# Redesigning a minibinder for a bacterial dTTP/UTP pyrophosphatase

The starting design is a 63-residue minibinder that lays one strand along an exposed strand of its target, a bacterial dTTP/UTP pyrophosphatase. All structures and effects on binding described here are computed predictions, not measurements.

Target sequence: MFILASASPRRRALLRQIGARFVSITPAVDEVKDAERPRDAVICNALMKARKVAEEYPEHAVLGADTAVVLNGQSFGKPKDAAEARYMLAQLEGRQHTVLTGIAWIVDGREYTDAAETIVRFAPMTEAEIAAYVALGEPMGKAGAYAIQGRAAIYIEEMHGSFSNVVGLPLHAVATLARKAGITMEGGDESA

Starting binder sequence: MMTKKEKLIKLLELALEELENGEDVKVTVSSGDNPKDGWTITVENDPDSLEFVKELYRQAKNR

Co-folded model of the target and the binder:
Amino acid sequence: MFILASASPRRRALLRQIGARFVSITPAVDEVKDAERPRDAVICNALMKARKVAEEYPEHAVLGADTAVVLNGQSFGKPKDAAEARYMLAQLEGRQHTVLTGIAWIVDGREYTDAAETIVRFAPMTEAEIAAYVALGEPMGKAGAYAIQGRAAIYIEEMHGSFSNVVGLPLHAVATLARKAGITMEGGDESA
Amino acid sequence: MMTKKEKLIKLLELALEELENGEDVKVTVSSGDNPKDGWTITVENDPDSLEFVKELYRQAKNR
């Protein structure tokens, strides 16, 4: 089993989907936002989250992650409130944006990092449609104020890249990096 | 005022109590003054997870 340094229900669900065995333990952290270097920022944040857990559990494998939505040199994190969620959606609607997730594995003092990039094209949304969507509460806790696997799905015209990355955790990149680190994510090493 | 490590130990004690009662766990132990010192644990109840959380608790107490 490993430790997931994230409280995201979506990341937990994605890892369960692939049979990963883990416990989520995460410290509260202040995330870094850097619109000029968003790839470096999501990697830095993923590392920071993983390091805080690995300090307490140096012998356990720890997975950190951080997701940003990037459009026109602006990075969108998780909205603080409904007003910020409306602002984010007003910037994204009718446009193409990038979803970036940084990932970090830490085990035995060794650090492995990567990032995944996915392009998402958003359909036009009227101000009324944005307000109705935000009123559902779905934007809260999600970078860019939307969930592709939720009610926002009717507004996603197209994507190029990893679906799991847009949900919140690029499973292929996570698994590839785990292999490089010698980490087994699945339960059931059936030696008995 | 609890330290970061003391909060982690309390977090794991509360998590073990819920797991031993057959419950899935979502527990937060934090301070409003310093959000960097807070912890959240989330785990579905099953025997392997219970044993893993017991190990994490023992390690935290021994350091």

Binder G38, T40 and T42 form backbone hydrogen bonds with target A28, T26 and S24, while binder W39, I41 and V43 cover the target surface around V23 and I25. From the binder's second helix, F52 and L56 reach the target's N-terminal residues, Y57 and H60. Salt bridges link binder K4, E44 and D46 to target E55, R16 and R21, respectively.

Every edit is made in the binder. Each round modifies the current lead, the best design so far, and is judged against it.

## Round 1: P35I+F52Q

The predicted binding verdict for P35I+F52Q is much worse. Binder P35, in a loop, only grazes target A28, whereas F52 nestles among target M1, F2, I3, V23 and H60. The variant cannot be placed reliably. A polar glutamine probably suits this largely hydrophobic patch poorly, though losing the loop's proline may also matter. Neither edit is kept.

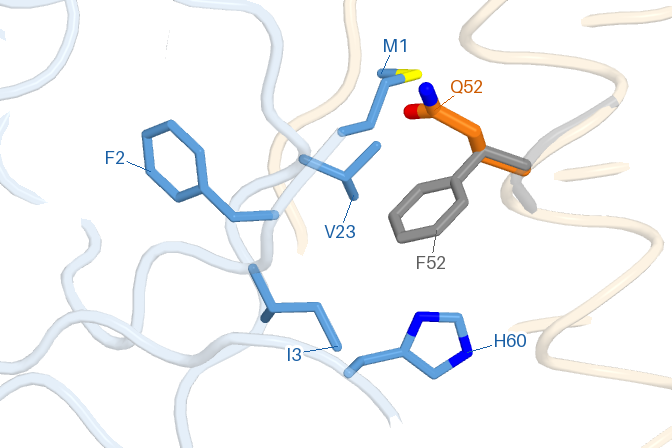
F52Q, laid onto the earlier design's pose near target M1, F2, I3, V23 and H60, with the old side chain gray, the new one orange and target residues blue. The close-ups each come from a single predicted structure, whose polar contacts are dashed; some don't hold up in repeat predictions, and the text doesn't count them.

## Round 2: Q59I

Given Q59I, predicted binding drops sharply. Binder Q59, on the second helix, hydrogen-bonds to target H60. Isoleucine has no polar group to do so, and the model finds no dependable binding arrangement. The position seems to need a hydrogen-bonding side chain, and glutamine stays.

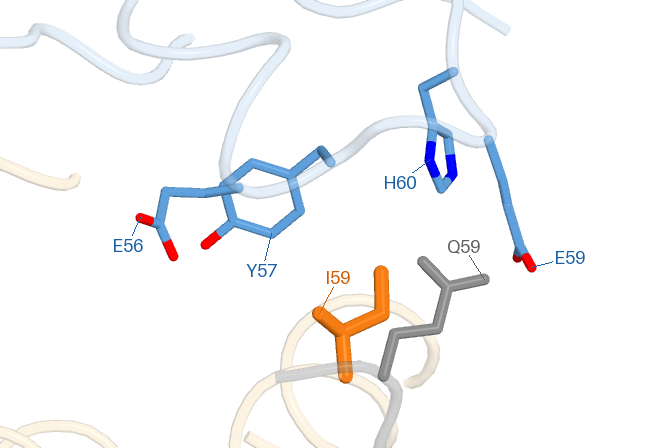
Q59I beside target E56, Y57, E59 and H60.

## Round 3: A60P+R63Y

After A60P+R63Y, the binder is expected to show a large loss in affinity. Binder A60 lies just within reach of target Y57, and the terminal R63 hydrogen-bonds to the backbone of target E56. The variant's placement is uncertain. Proline may disrupt the second helix, but its effect cannot be separated from the tyrosine's. Both are discarded.

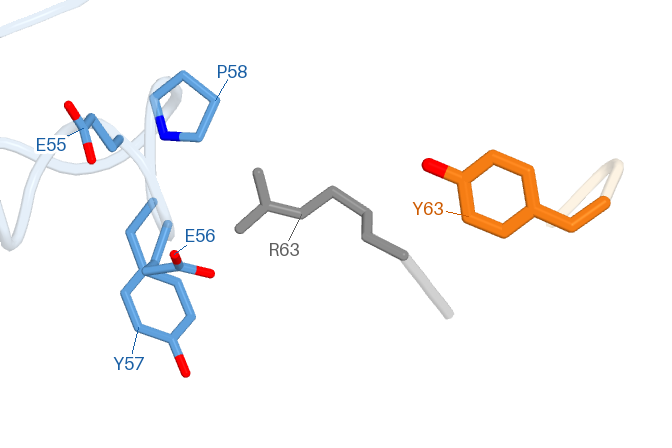
R63Y, laid onto the earlier design's pose near target E55, E56, Y57 and P58.

## Round 4: E55K

Introduce E55K and what you get is a predicted improvement in binding. Binder E55, on the second helix, has no consistent partner, but lysine rests against target H60. Elsewhere, binder K4 and E44 gain salt bridges to target E56 and R12, while some hydrophobic contacts fade. Lysine's reach may help, as may its positive charge facing a target region rich in glutamates. This variant becomes the current lead.

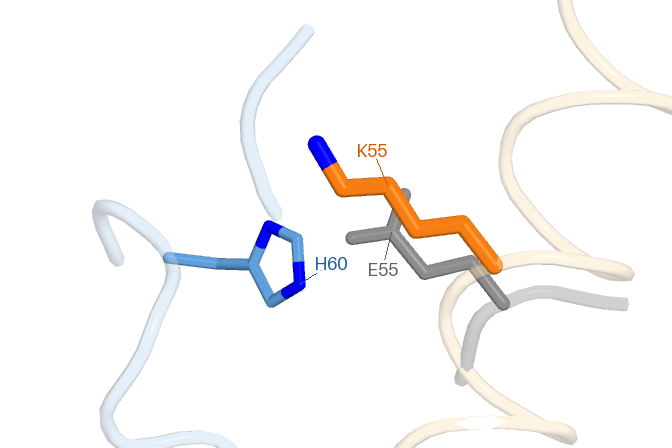
E55K beside target H60.

## Round 5: T42E+E44P

For T42E+E44P, the computed verdict is much poorer binding. Glutamate at binder position 42 preserves the strand's hydrogen bonds to target R12 and S24. Proline at 44, in the following loop, gives up salt bridges to target R12 and R16 and only brushes R12 and F22. Lost charge pairing, a constrained backbone or the new glutamate could each contribute. The current lead stands.

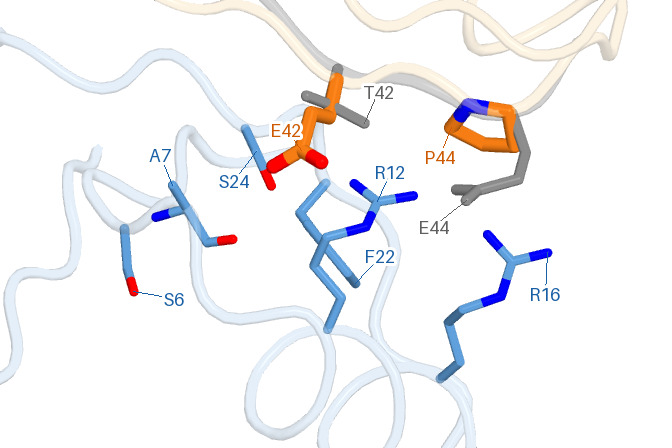
T42E+E44P among target S6, A7, R12, R16, F22 and S24.

## Round 6: Q59E

With Q59E, modelled binding drops. The new glutamate retains the hydrogen bond to target H60 but loses glutamine's contact with target E59, and binder K4 loses its salt bridge to target E56. A negative charge may be unwelcome beside this acidic stretch, even when the hydrogen bond survives. The edit is rejected.

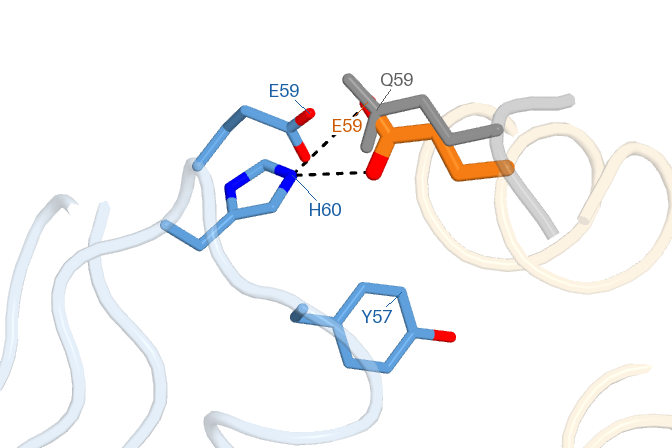
Q59E beside target Y57, E59 and H60.

## Round 7: L56F

After L56F, the binder is predicted to lose much of its affinity. Binder L56 fits against target Y57 and H60, while the phenylalanine variant has no trustworthy docked position. Both side chains are hydrophobic, so the likely problem is shape: a rigid ring may not fit where branched leucine does. Leucine remains.

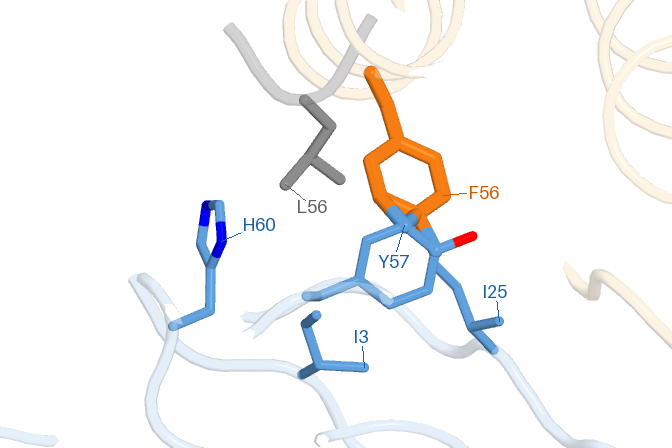
L56F among target I3, I25, Y57 and H60.

## Round 8: L11Q+E44F

Introduce L11Q+E44F and the computed result is a steep decline in binding. Binder L11, on the first helix, makes only glancing contact with target I25, while E44 pairs with target R12 and R16. No convincing complex emerges. Glutamine might weaken the binder's own core, and phenylalanine removes the charge pairing, but neither edit is isolated. Both are dropped.

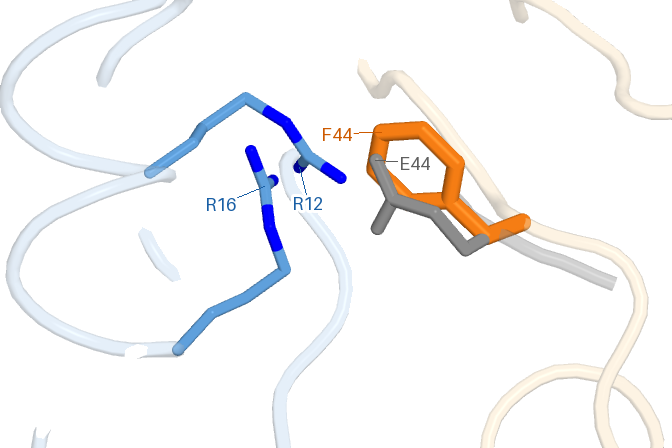
E44F, laid onto the earlier design's pose near target R12 and R16.

## Round 9: T42V

The predicted verdict for T42V is steady binding. Valine keeps threonine's contact with target R12 and its hydrogen bonds to R12 and S24. Those bonds use the binder's backbone, which plausibly explains why the hydroxyl is dispensable. The current lead is unchanged.

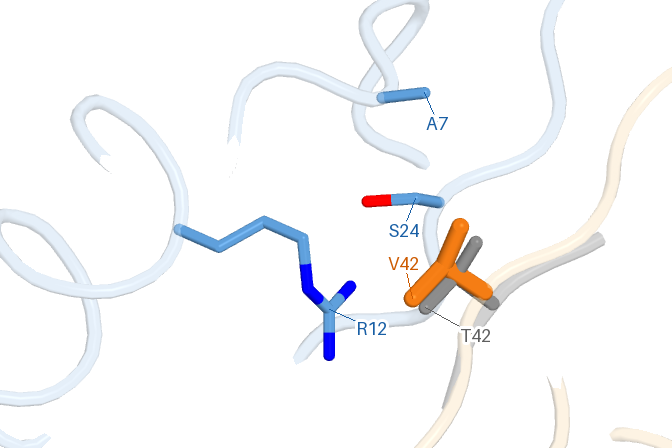
T42V beside target A7, R12 and S24.

## Round 10: V43D+F52M

Given V43D+F52M, predicted binding falls steeply. Binder V43 and F52 both touch target V23, with F52 also reaching M1, I3 and H60. The variant has no reliable pose. Aspartate brings charge to a hydrophobic surface and methionine lacks the ring's broad face, so either could be responsible. Neither is retained.

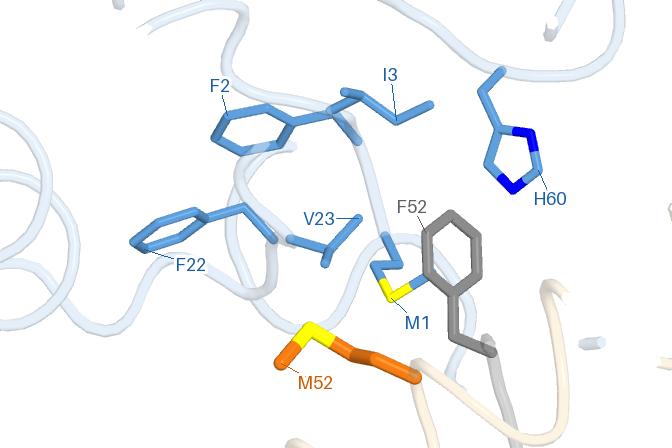
F52M among target M1, F2, I3, F22, V23 and H60.

## Round 11: T42V+A60I

After T42V+A60I, the binder is expected to gain affinity over the current lead. Binder V42 keeps its backbone bonds and now lies against target A7 and S24 as well as R12. Binder I60 just reaches target E56 and Y57, and binder V53 and L56 regain contact with target V23 and I3.

Since T42V alone makes little difference, the gain probably comes from A60I or the combination. Isoleucine may help seat the second helix, though its light contacts do not establish this. Both edits are carried forward.

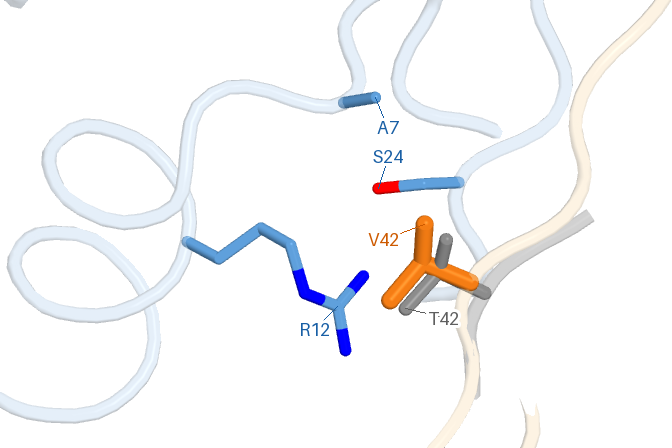
T42V beside target A7, R12 and S24.

## Round 12: L50I

Introduce L50I and you get essentially no shift in predicted binding. Neither side chain at this position on the binder's second helix makes lasting contact with the target, consistent with a neutral exchange. The edit is not adopted.

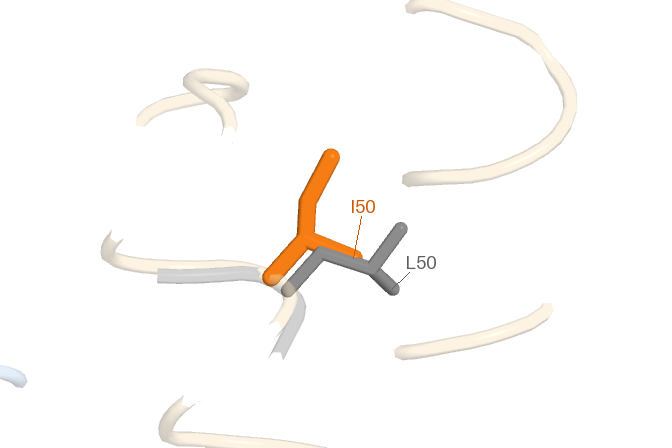
L50I, with no target residue close enough to be drawn.

## Round 13: E44D+R63L

For E44D+R63L, the modelled verdict is about the same binding. Aspartate, although shorter, maintains both salt bridges to target R12 and R16. Leucine abandons binder R63's hydrogen bond and contact with target E56, suggesting that the terminal arginine is not essential. The current lead stays.

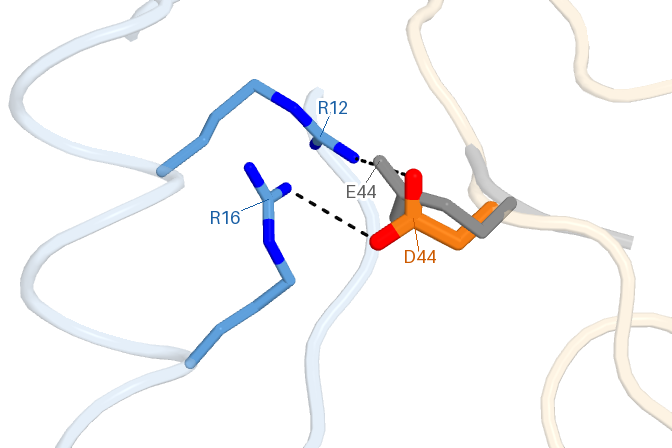
E44D beside target R12 and R16.

## Round 14: V43G+Q59E

With V43G+Q59E, computed binding stays roughly level. Glycine loses binder V43's contact with target V23. Binder E59 still hydrogen-bonds to target H60 but sits near the like charge of target E59. The contacts do not explain why this pair is tolerated when Q59E alone is unfavorable in round 6; its cost apparently depends on context. Neither edit is kept.

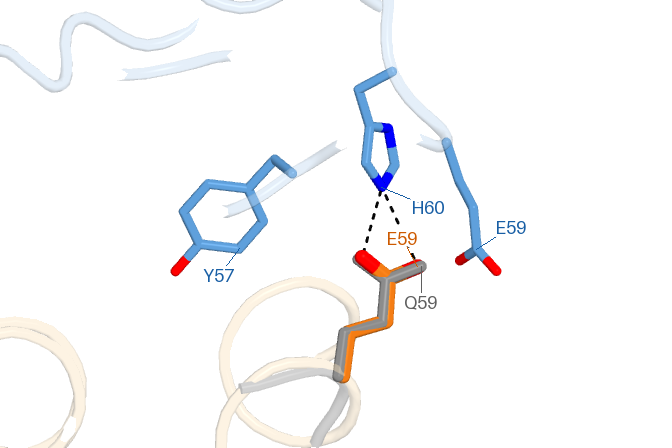
Q59E beside target Y57, E59 and H60.

## Round 15: K4E+D48E

After K4E+D48E, the binder is predicted to have about the same affinity as the current lead. Reversing the charge at binder position 4 removes salt bridges to target E55 and E56. The longer binder E48 keeps aspartate's salt bridge to target R21 and also reaches M1 and the backbone of G188. These changes may cancel, or both may matter little. The pair is set aside.

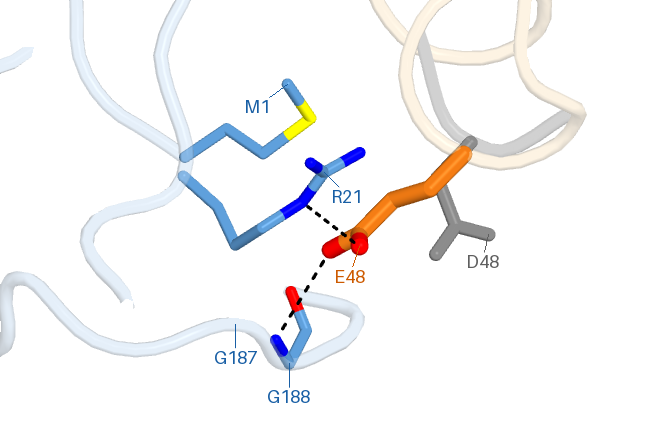
D48E beside target M1, R21, G187 and G188.

## Round 16: L8T+E44K

Introduce L8T+E44K and the result is no appreciable shift in predicted binding. Binder T8, on the first helix, replaces leucine's contact with target E56 with a hydrogen bond and touches Y57. Binder K44 loses both salt bridges and lies against the like-charged target R16. Those bridges therefore appear dispensable here, so their loss alone is unlikely to explain rounds 5 and 8. The current lead is retained.

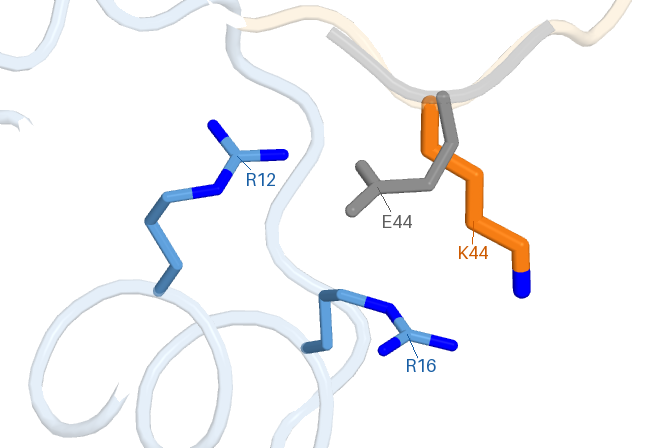
E44K beside target R12 and R16.

## Round 17: K36R+I41L

The computed verdict for K36R+I41L is steady binding. Arginine preserves the binder loop's salt bridge to target D30, and leucine covers target V23 and I25 as isoleucine does. Each edit conserves the local chemistry, which likely explains the tolerance. Neither is carried forward.

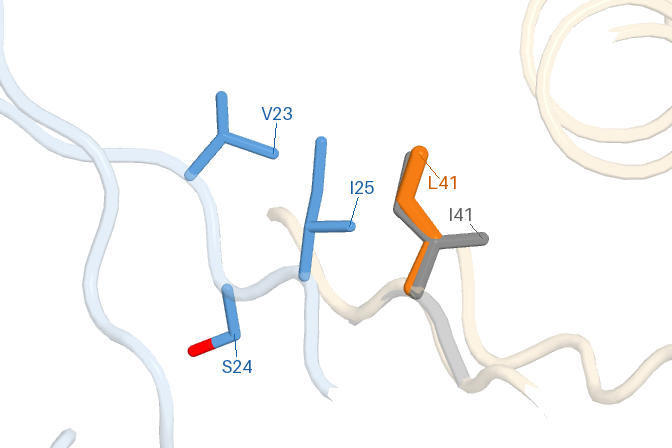
I41L beside target V23, S24 and I25.

## Round 18: V42W

Given V42W, predicted binding stays about level. Tryptophan keeps the backbone bonds to target R12 and S24, touches A7 and R12, and extends to P9. There seems to be room for a large side chain, but no clear reward for it. Valine stays.

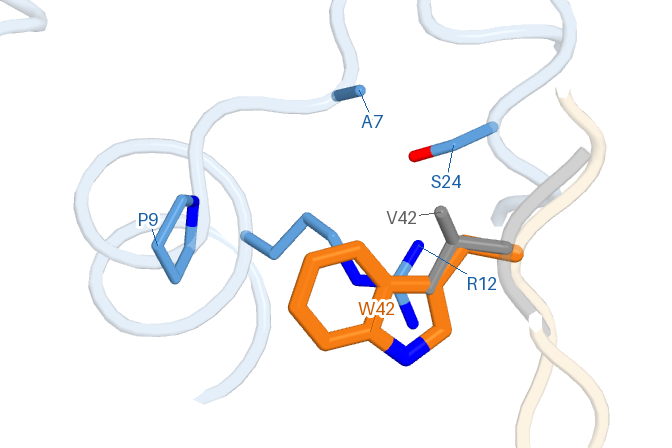
V42W among target A7, P9, R12 and S24.

## The resulting design

The best design comes from round 11 and carries T42V+E55K+A60I. Its interface is modelled with confidence, and it is predicted to bind better than the starting design.

Final binder sequence: MMTKKEKLIKLLELALEELENGEDVKVTVSSGDNPKDGWTIVVENDPDSLEFVKKLYRQIKNR

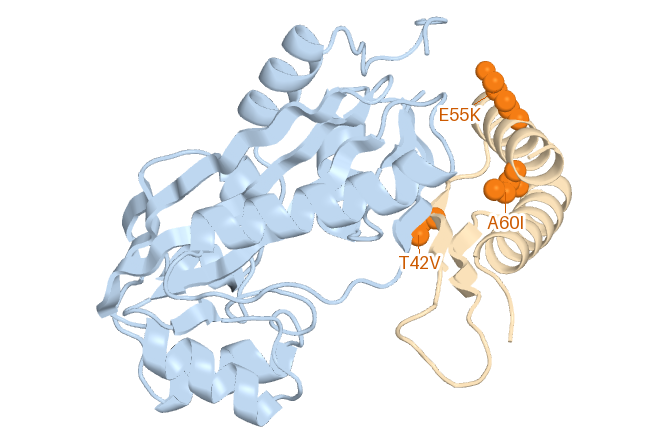
The whole final complex, with the target pale blue, the binder pale orange and side chains that differ from the start as orange spheres.

## What this target wants from a binder

The predictions favor a strand paired through binder positions 38, 40 and 42 with target A28, T26 and S24. Hydrophobic side chains at binder 39 and 41 cover target I25 and its neighbors. Isoleucine or leucine serves at 41, and threonine, valine or tryptophan at 42.

On the second helix, they favor leucine at 56 against target I3, Y57 and H60, with glutamine at 59 hydrogen-bonding to H60. Phenylalanine at 52 is worth preserving, although its unfavorable replacements each come with another edit. The predicted gains come from lysine at 55 and from isoleucine at 60 together with valine at 42.

The salt bridges from binder 4 and 44, and the terminal arginine at 63, appear more negotiable. The clearest things to avoid are phenylalanine at 56 and isoleucine at 59, while glutamate at 59 offers no predicted benefit and can cost affinity. Proline at 44 or 60, phenylalanine at 44, glutamine at 11 and aspartate at 43 are also suspect, but only on the evidence of paired edits.